Student: The target is a DUF3617 family protein from Hyphomicrobium.

Target sequence: MNLKMTSRTLSPVLFLAFAVSAAADPIELPARKPGYWEILMTHKENAPVMTLHACIDAATDKVMMDAGMDAMQSMCSEREIKRDGDAYVWDTTCTMDSMKTTSHVVITGDFQSAYQMTISGEISGLGAPHKIVTTQKAKWLSDACPAGVKAGDLQMPGGLTVNTGEMIDALGVAKTPWRP

Starting binder: FKELFEKAVDIFIDKIEPNDKSDLTSEELMEYVLAYFNYLGPDGVPFAAWVISYFEEKEEKEKKKKK

Predicted structure:
């Protein structure tokens, strides 16, 4: 049995190698704080800002985010979220039919008061390559949403509203893959 | 995946244009769809690939129909 021999034989080396301890910390993004948020979003550099307001509900917000991330998981490289100072940073590469994407994500701030998410990347396999730079700057406004604004509502320009819970219900997502 | 994704886009569009779907251009609709996926989580670039592909296929079908 060489278990202790391996440990002891490598002990001086293992002490030095502990500095390599493996960035093995699994970093996950926190959930966004429930309540009313303002989100300023652009989908390309120097584009006009799209102003969104969201009534974030913890149950529906996480369900849709998890569904999207799960859907992408099999087509993309592993998401190894790292910390660079107080930022979250990672890269992914995805292959989807004939399309290939690269993504670089940087998130600063926090999901309890205000965050900024910048996503830059490239899409190939759709004719000429598409360069993507999106930015969202989000700020939490209050625990309660205004009258007439329901949990899960996303208010978009032009008075357009989509409710995330209704999207979940309409999609019937994830419950049917095993049924004939 | 593609089938579920296209269903999600179709449902989203139906919810934002309940009365007159001709008021928004295809590019305006695509911008709203992209914004929704970017709002949902951090996978905006791969979702954008699927969204752009969806709208290009829809545009090709519309042209063949009119021809």
């Amino acid at each position: 049995m060489n278990l202790k021999m391996t440990s002891r034989t490598l002990s001086p080396v293992l002490f030095l190698a502990f500095a390599v301890s493996a960035a093995a910390d699994p970093i996950e993004l926190p959930a966004r704080k429930p309540g009313y948020w303002e989100i300023l979003m652009t989908h390309k550099e120097n584009a006009p800002v799209m102003t969104l307001h969201a009534c974030i509900d913890a149950a529906t917000d996480k369900v849709m985010m998890d569904a999207g991330m799960d859907a992408m998981q099999s087509m993309c490289s592993e998401r190894e979220i790292k910390r660079d100072g107080d930022a979250y940073v990672w890269d992914t590469t995805c292959t989807m039919d004939s399309m290939k994407t690269t993504s670089h994500v940087v998130i600063t701030g926090d999901f309890q008061s205000a965050y900024q998410m910048t996503i830059s990347g490239e899409i190939s396999g759709l004719g000429a390559p598409h360069k993507i730079v999106t930015t969202q700057k989000a700020k939490w406004l209050s625990d309660a949403c205004p009258a007439g604004v329901k949990a899960g509502d996303l208010q978009m320009p032009g008075g357009l509203t989509v409710n995330t819970g209704e999207m979940i219900d309409a999609l019937g997502v994830a419950k049917t893959p095993w049924r004939p | 995946f593609k089938e579920l994704f296209e269903k999600a886009v179709d449902i989203f569009i139906d919810k934002i244009e309940p009365n007159d779907k001709s008021d928004l251009t295809s590019e305006e609709l695509m911008e709203y769809v992209l914004a929704y996926f970017n709002y949902l989580g951090p996978d905006g670039v791969p979702f954008a690939a699927w969204v752009i592909s969806y709208f290009e296929e829809k545009e090709e079908k519309e042209k063949k129909k009119k021809k």

All structures and binding outcomes here are computed rather than measured.

The first round is I16V. The binder's loop residue I16 rests on target L160. What's the predicted binding outcome?

Tutor: No meaningful shift. Valine only grazes target L160 and V162, so snug packing here seems dispensable. The starting design remains the incumbent, the one to beat.

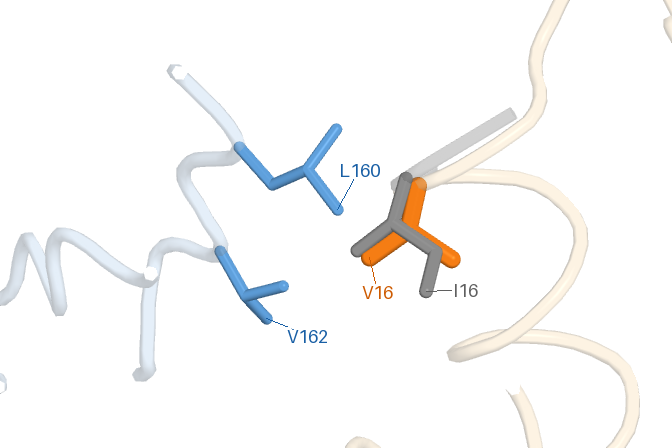
I16V beside target L160 and V162, with the old side chain gray, the new one orange and target residues blue. Here and below, any dashes link polar atoms that lie close in one sampled model; the text follows the consensus of the predictions, so the two can differ.

Student: Next is Y32F+L40F+A49F. Binder Y32 hydrogen-bonds to the target's P157 backbone, L40 touches target M64, and A49 meets target M99 and I123. Is this predicted to be deleterious?

Tutor: Yes, so it is dropped. F32 keeps its packing but lacks the hydrogen-bonding hydroxyl, F40 adds target T164, and F49 trades target M99 for I132. The lost bond or added bulk could be responsible.

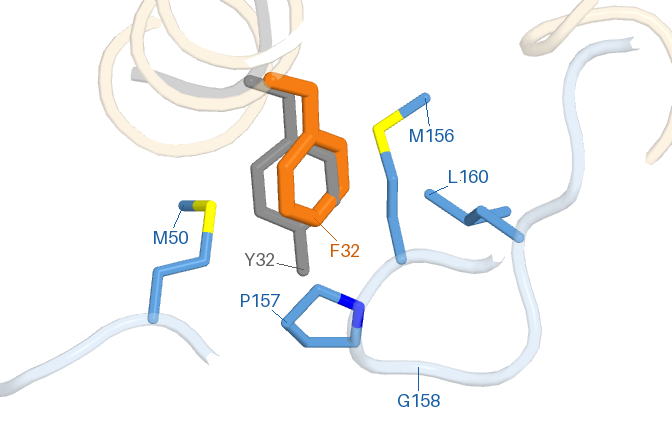
Y32F with target M50, M156, P157 and L160.

Student: In helix 1, binder I11 lies against target M167, A170 and L171. What does I11M do to modelled binding?

Tutor: Nothing notable, and I11 stays. Methionine reaches the same three residues, suggesting that either hydrophobic side chain serves.

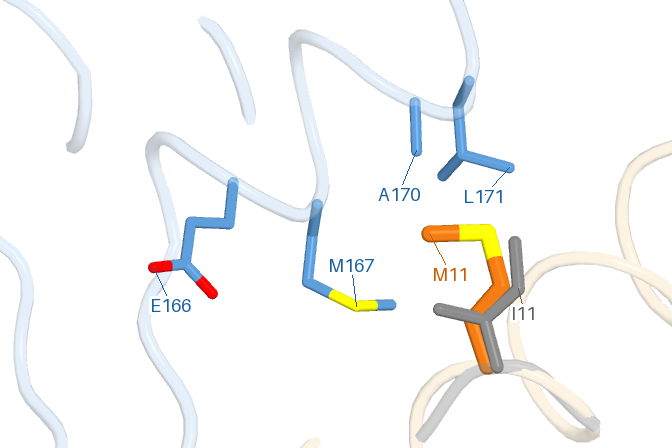
I11M with target M167, A170 and L171.

Student: Binder F1 touches target A71, M72 and M75, and A49 sits by target M99 and I123. What happens to predicted affinity with F1D+A49P?

Tutor: It holds steady, leaving the incumbent in place. The pose shifts: D1 makes a backbone hydrogen bond with target A71, P49 meets target T101, I119 and I132, and binder K2 pairs with target D97. Gains and losses may cancel.

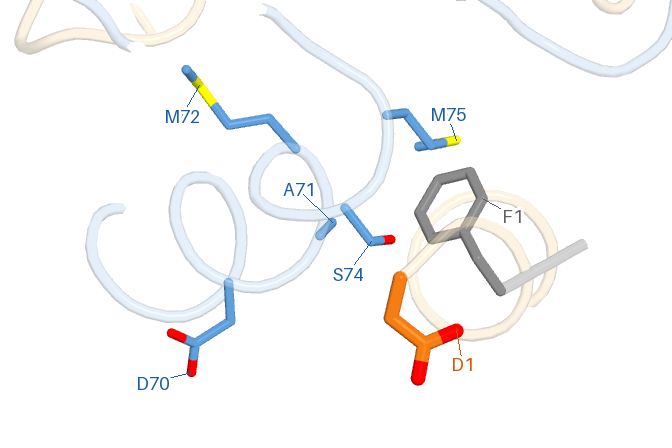
F1D with target A71, M72 and M75.

Student: Binder A8 touches target L171, and A35, in helix 2, touches target M50. What's the computed outcome of A8I+A35L?

Tutor: An improvement, and both changes are carried forward. I8 still meets target L171, while L35 reaches target M41 and H43 as well as M50. Larger hydrophobic side chains probably fill space that alanine leaves empty, though neither change is tested alone.

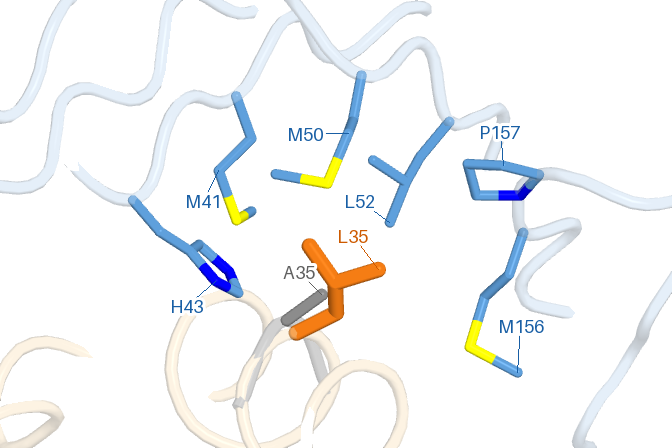
A35L with target M41, H43 and M50.

Student: Binder I16 leans on target L160, while E17 makes a backbone hydrogen bond with target T161 and lies near the like-charged E166. Is I16F+E17R deleterious in the model?

Tutor: Yes, and it is set aside. F16 retains target L160, but R17 finds no lasting partner. The loop may sit less well, outweighing any relief of repulsion.

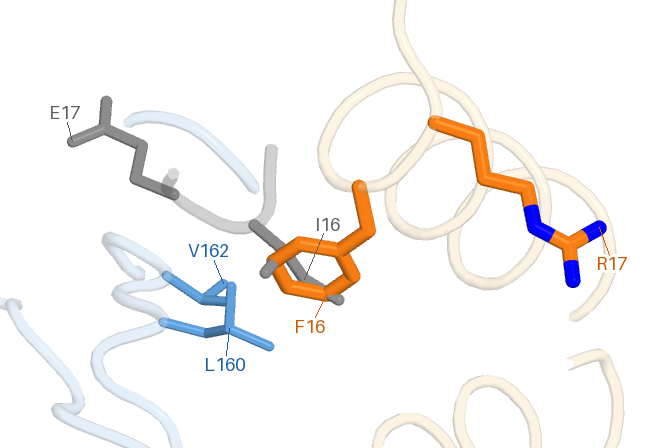
I16F+E17R near target L160 and V162, with the old binder overlaid on the new pose.

Student: Binder F1 still covers target A71, M72 and M75. What is F1N expected to do to binding?

Tutor: It strengthens predicted binding and joins the incumbent. N1 exchanges that packing for a backbone hydrogen bond with target A71, and binder K2 forms a salt bridge with target D97. Losing the ring may let the terminus settle. F1D+A49P makes those bonds without a gain, perhaps because of the charge or the proline.

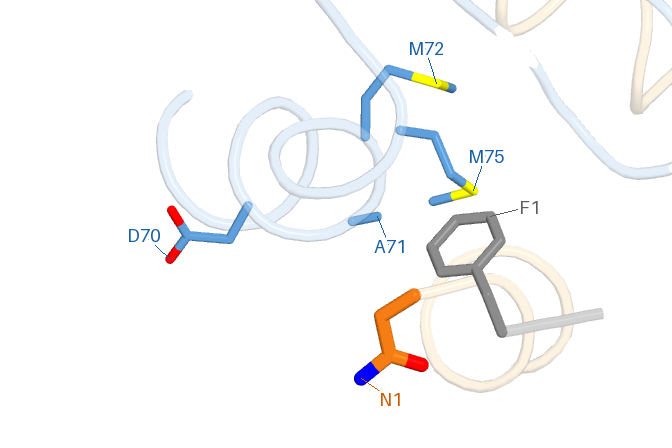
F1N with target D70, A71, M72 and M75.

Student: In helix 3, binder W50 lies across target M72, M75 and M96. What happens to computed affinity with W50G?

Tutor: It holds steady, and W50 stays. Glycine scarcely reaches target M96, but binder F5 now touches target M72, which may compensate. A large contact is not necessarily an essential one.

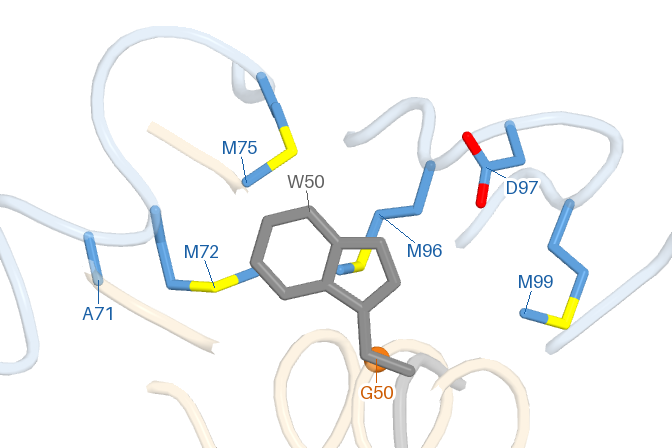
W50G with target M72, M75 and M96.

Student: Binder N38 touches target M41 and bonds through its backbone to target Q136, while A48 skims target I123 and I132. What's the predicted outcome of N38L+A48L?

Tutor: A reduction, so neither is kept. L38 preserves the bond and adds target H43 and T134, while L48 only brushes target I123. These contacts don't explain the loss.

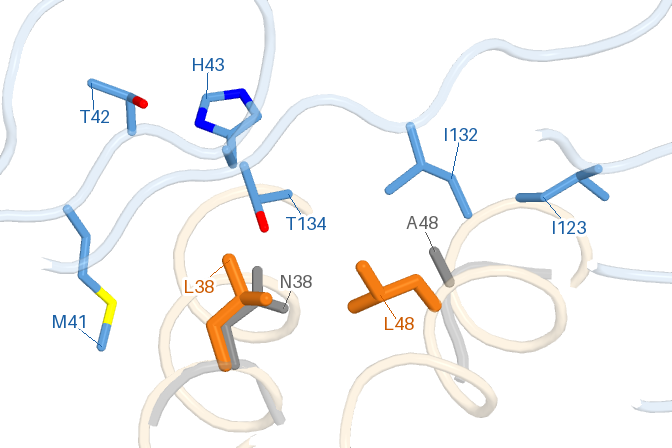
N38L+A48L with target M41, H43, I123, I132 and T134.

Student: Binder K15 touches target E166, A49 touches target M99 and I123, and I52 touches target L126. Is K15H+A49R+I52W predicted to be deleterious?

Tutor: Yes, severely, and it is discarded. H15 moves to target M167, while R49 and W52 both abandon their partners for target I132. Bulk and charge plausibly unseat helix 3 from this hydrophobic surface, but no single change can be blamed.

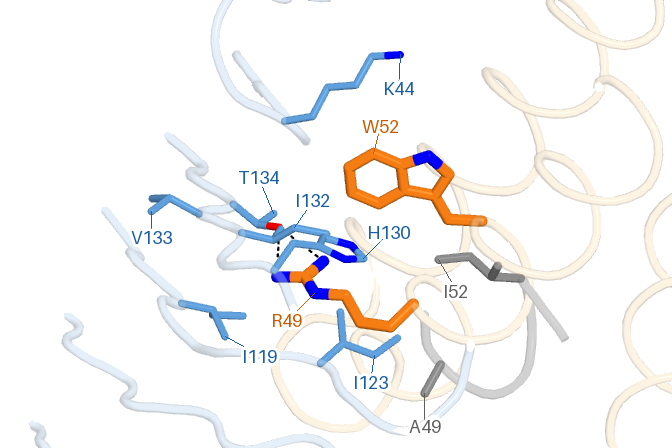
A49R and I52W with target I123, H130 and I132.

Student: Binder K2 pairs with target D97, and F12 nestles against target M156, V162 and M167. What does K2R+F12K do to modelled binding?

Tutor: It weakens it drastically and is rejected. No reliable bound arrangement emerges, so new contacts can't be read. Arginine preserves the charge at 2, making the likelier cause a lysine placed among hydrophobic residues.

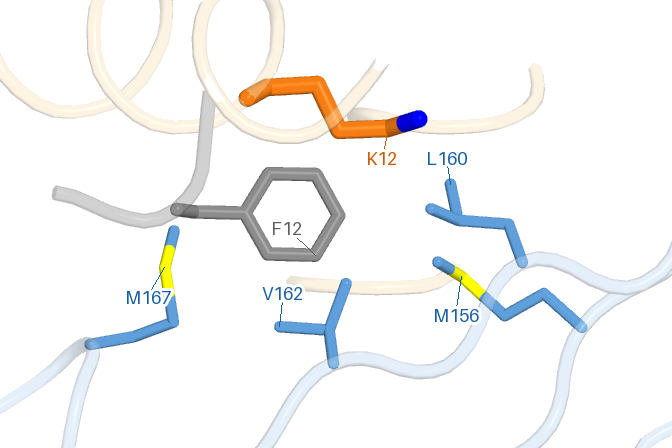
F12K with target M156, V162 and M167.

Student: Binder L34 just grazes target H43, and V45 sits on target T101, S103, G121 and I132. What happens to predicted affinity with L34K+V45E?

Tutor: It falls, and the incumbent stands. K34 rests on target H43, while E45 meets target I119 and I132 and hydrogen-bonds to T134. One bond may not repay putting a carboxylate beside isoleucines, though K34 could contribute.

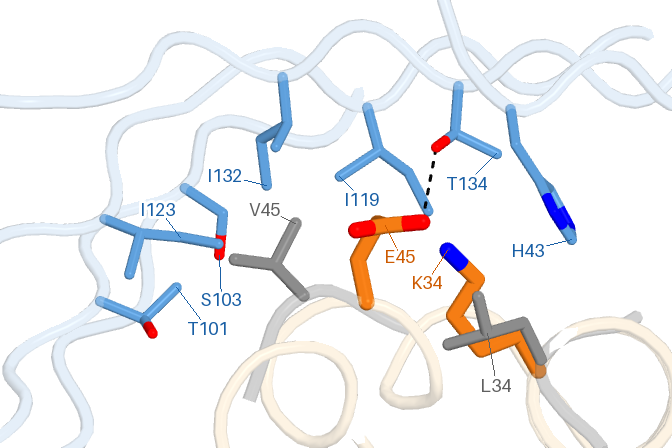
L34K+V45E with target H43, I119, I132 and T134.

Student: Binder A48 has only glancing contact with target I123 and I132. What's the computed outcome of A48L alone?

Tutor: A reduction, so alanine stays. Leucine hardly reaches target T134, and binder V45 loses target T101 and G121. The extra bulk seems to nudge helix 3 aside, which could also account for N38L+A48L.

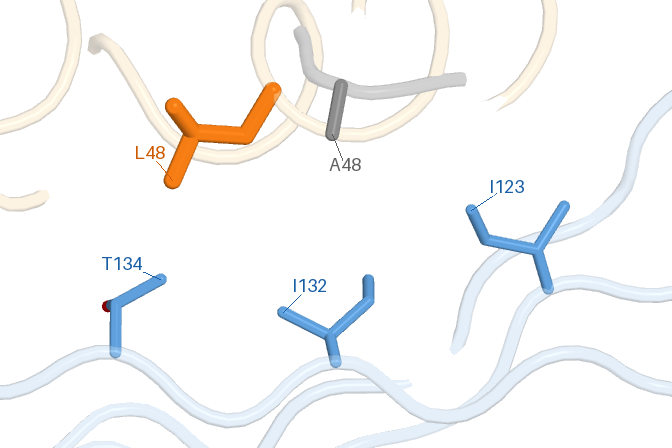
A48L with target I123, I132 and T134.

Student: Now I8W+Y32I+V45F. Binder I8 touches target M64 and L171, Y32 bonds to the target's P157 backbone, and V45 lies by target T101 and G121. Is this expected to be deleterious?

Tutor: Yes, and it goes no further. W8 adds target A67 and G68, and F45 gains target I119 and T134 but loses T101. I32 gives up target P157 altogether. The broader packing perhaps fails to offset that lost bond, or crowds the fit.

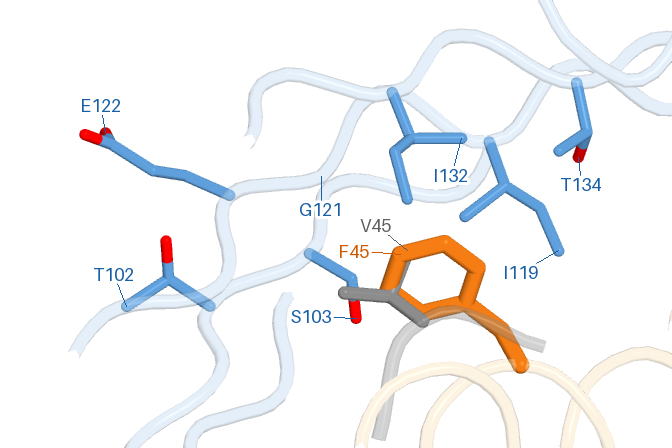
V45F with target S103, I119, G121, I132 and T134.

Student: Binder S53, in helix 3, touches target M99. What does S53K do to predicted binding?

Tutor: Nothing notable, so serine remains. Lysine keeps target M99 and adds L126. This is probably an edge position where the charge can stay in water.

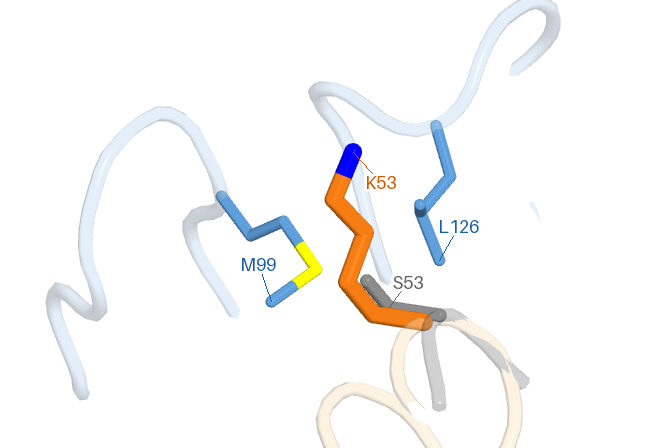
S53K with target M99 and L126.

Student: Binder Y32 bonds to target P157. Y39 contacts target I39, A54 and L154, with a backbone bond to target R32, and D43 pairs with target R79. What happens to modelled affinity with Y32F+Y39I+D43E?

Tutor: It falls sharply, and the set is dropped. E43 keeps the salt bridge, but F32 has no stable contact, and the new isoleucine shifts toward target M64 and V162, losing the backbone bond. Binder F12 also loses target M156 and V162. Removing both tyrosines probably loosens helix 2 and its surroundings.

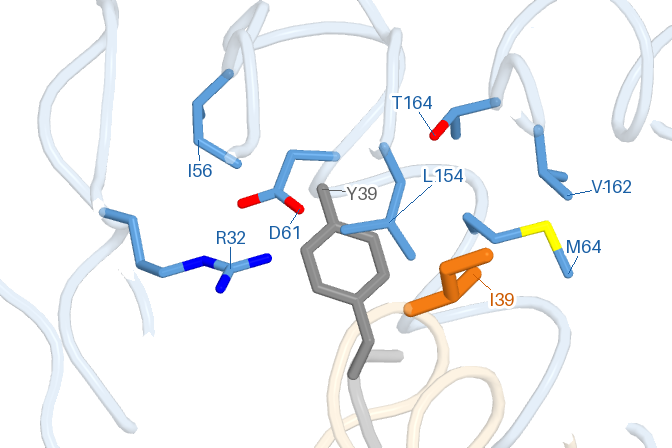
Y39I with target R32, M64, L154 and V162.

Student: Binder Y36 lies against target L154, V162 and M167, while N19 and E60 make no persistent contact. What's the predicted outcome of N19R+Y36F+E60K?

Tutor: An improvement, and all three are kept. F36 holds those partners and adds target M64, whereas R19 and K60 still have none. Shedding a hydroxyl plausibly suits this hydrophobic patch, although the added positive charge could act indirectly.

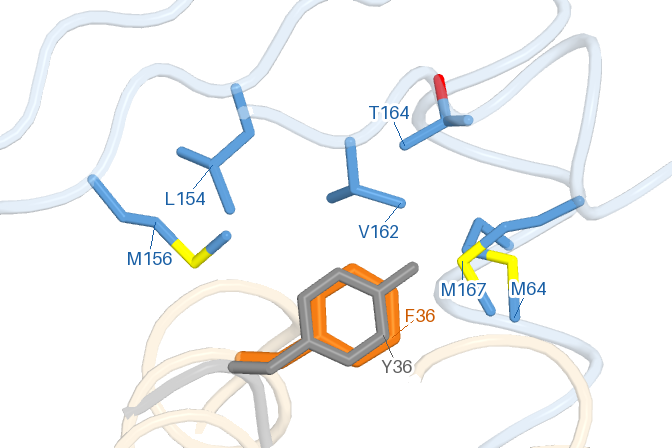
Y36F with target M64, L154, V162 and M167.

Student: Which design is best overall?

Tutor: This last one, combining F1N+A8I+N19R+A35L+Y36F+E60K. It is predicted to bind far better than the start, with a confidently modelled interface.

Final binder: NKELFEKIVDIFIDKIEPRDKSDLTSEELMEYVLLFFNYLGPDGVPFAAWVISYFEEKEKKEKKKKK

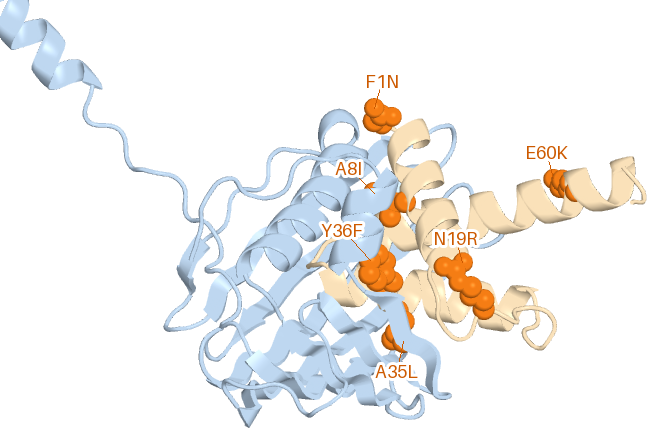
The final complex, with the target pale blue, the binder pale orange and side chains that differ from the start as orange spheres.

Student: What does this target want from a binder?

Tutor: The predictions favor hydrophobic side chains fitted to its methionine-rich surface. Binder I8, I11 and F12 cover the region around target M167 and L171, L35 lies against target M41 and M50, and F36 against target L154 and V162. In helix 3, compact V45, A48 and A49 appear to suit the surface near target I123 and I132.

They also favor asparagine at the binder's first position and retaining its polar links: Y32 to target P157, Y39 to target R32, K2 to target D97 and D43 to target R79. Binder positions 11, 16, 50 and 53 each tolerate a substitution.

Avoid leucine at binder position 48. With less certainty, since these changes come in groups, the predictions also disfavor charge at 12, 45 or 49, large rings at 45, 49 or 52, and replacing the tyrosines at 32 and 39.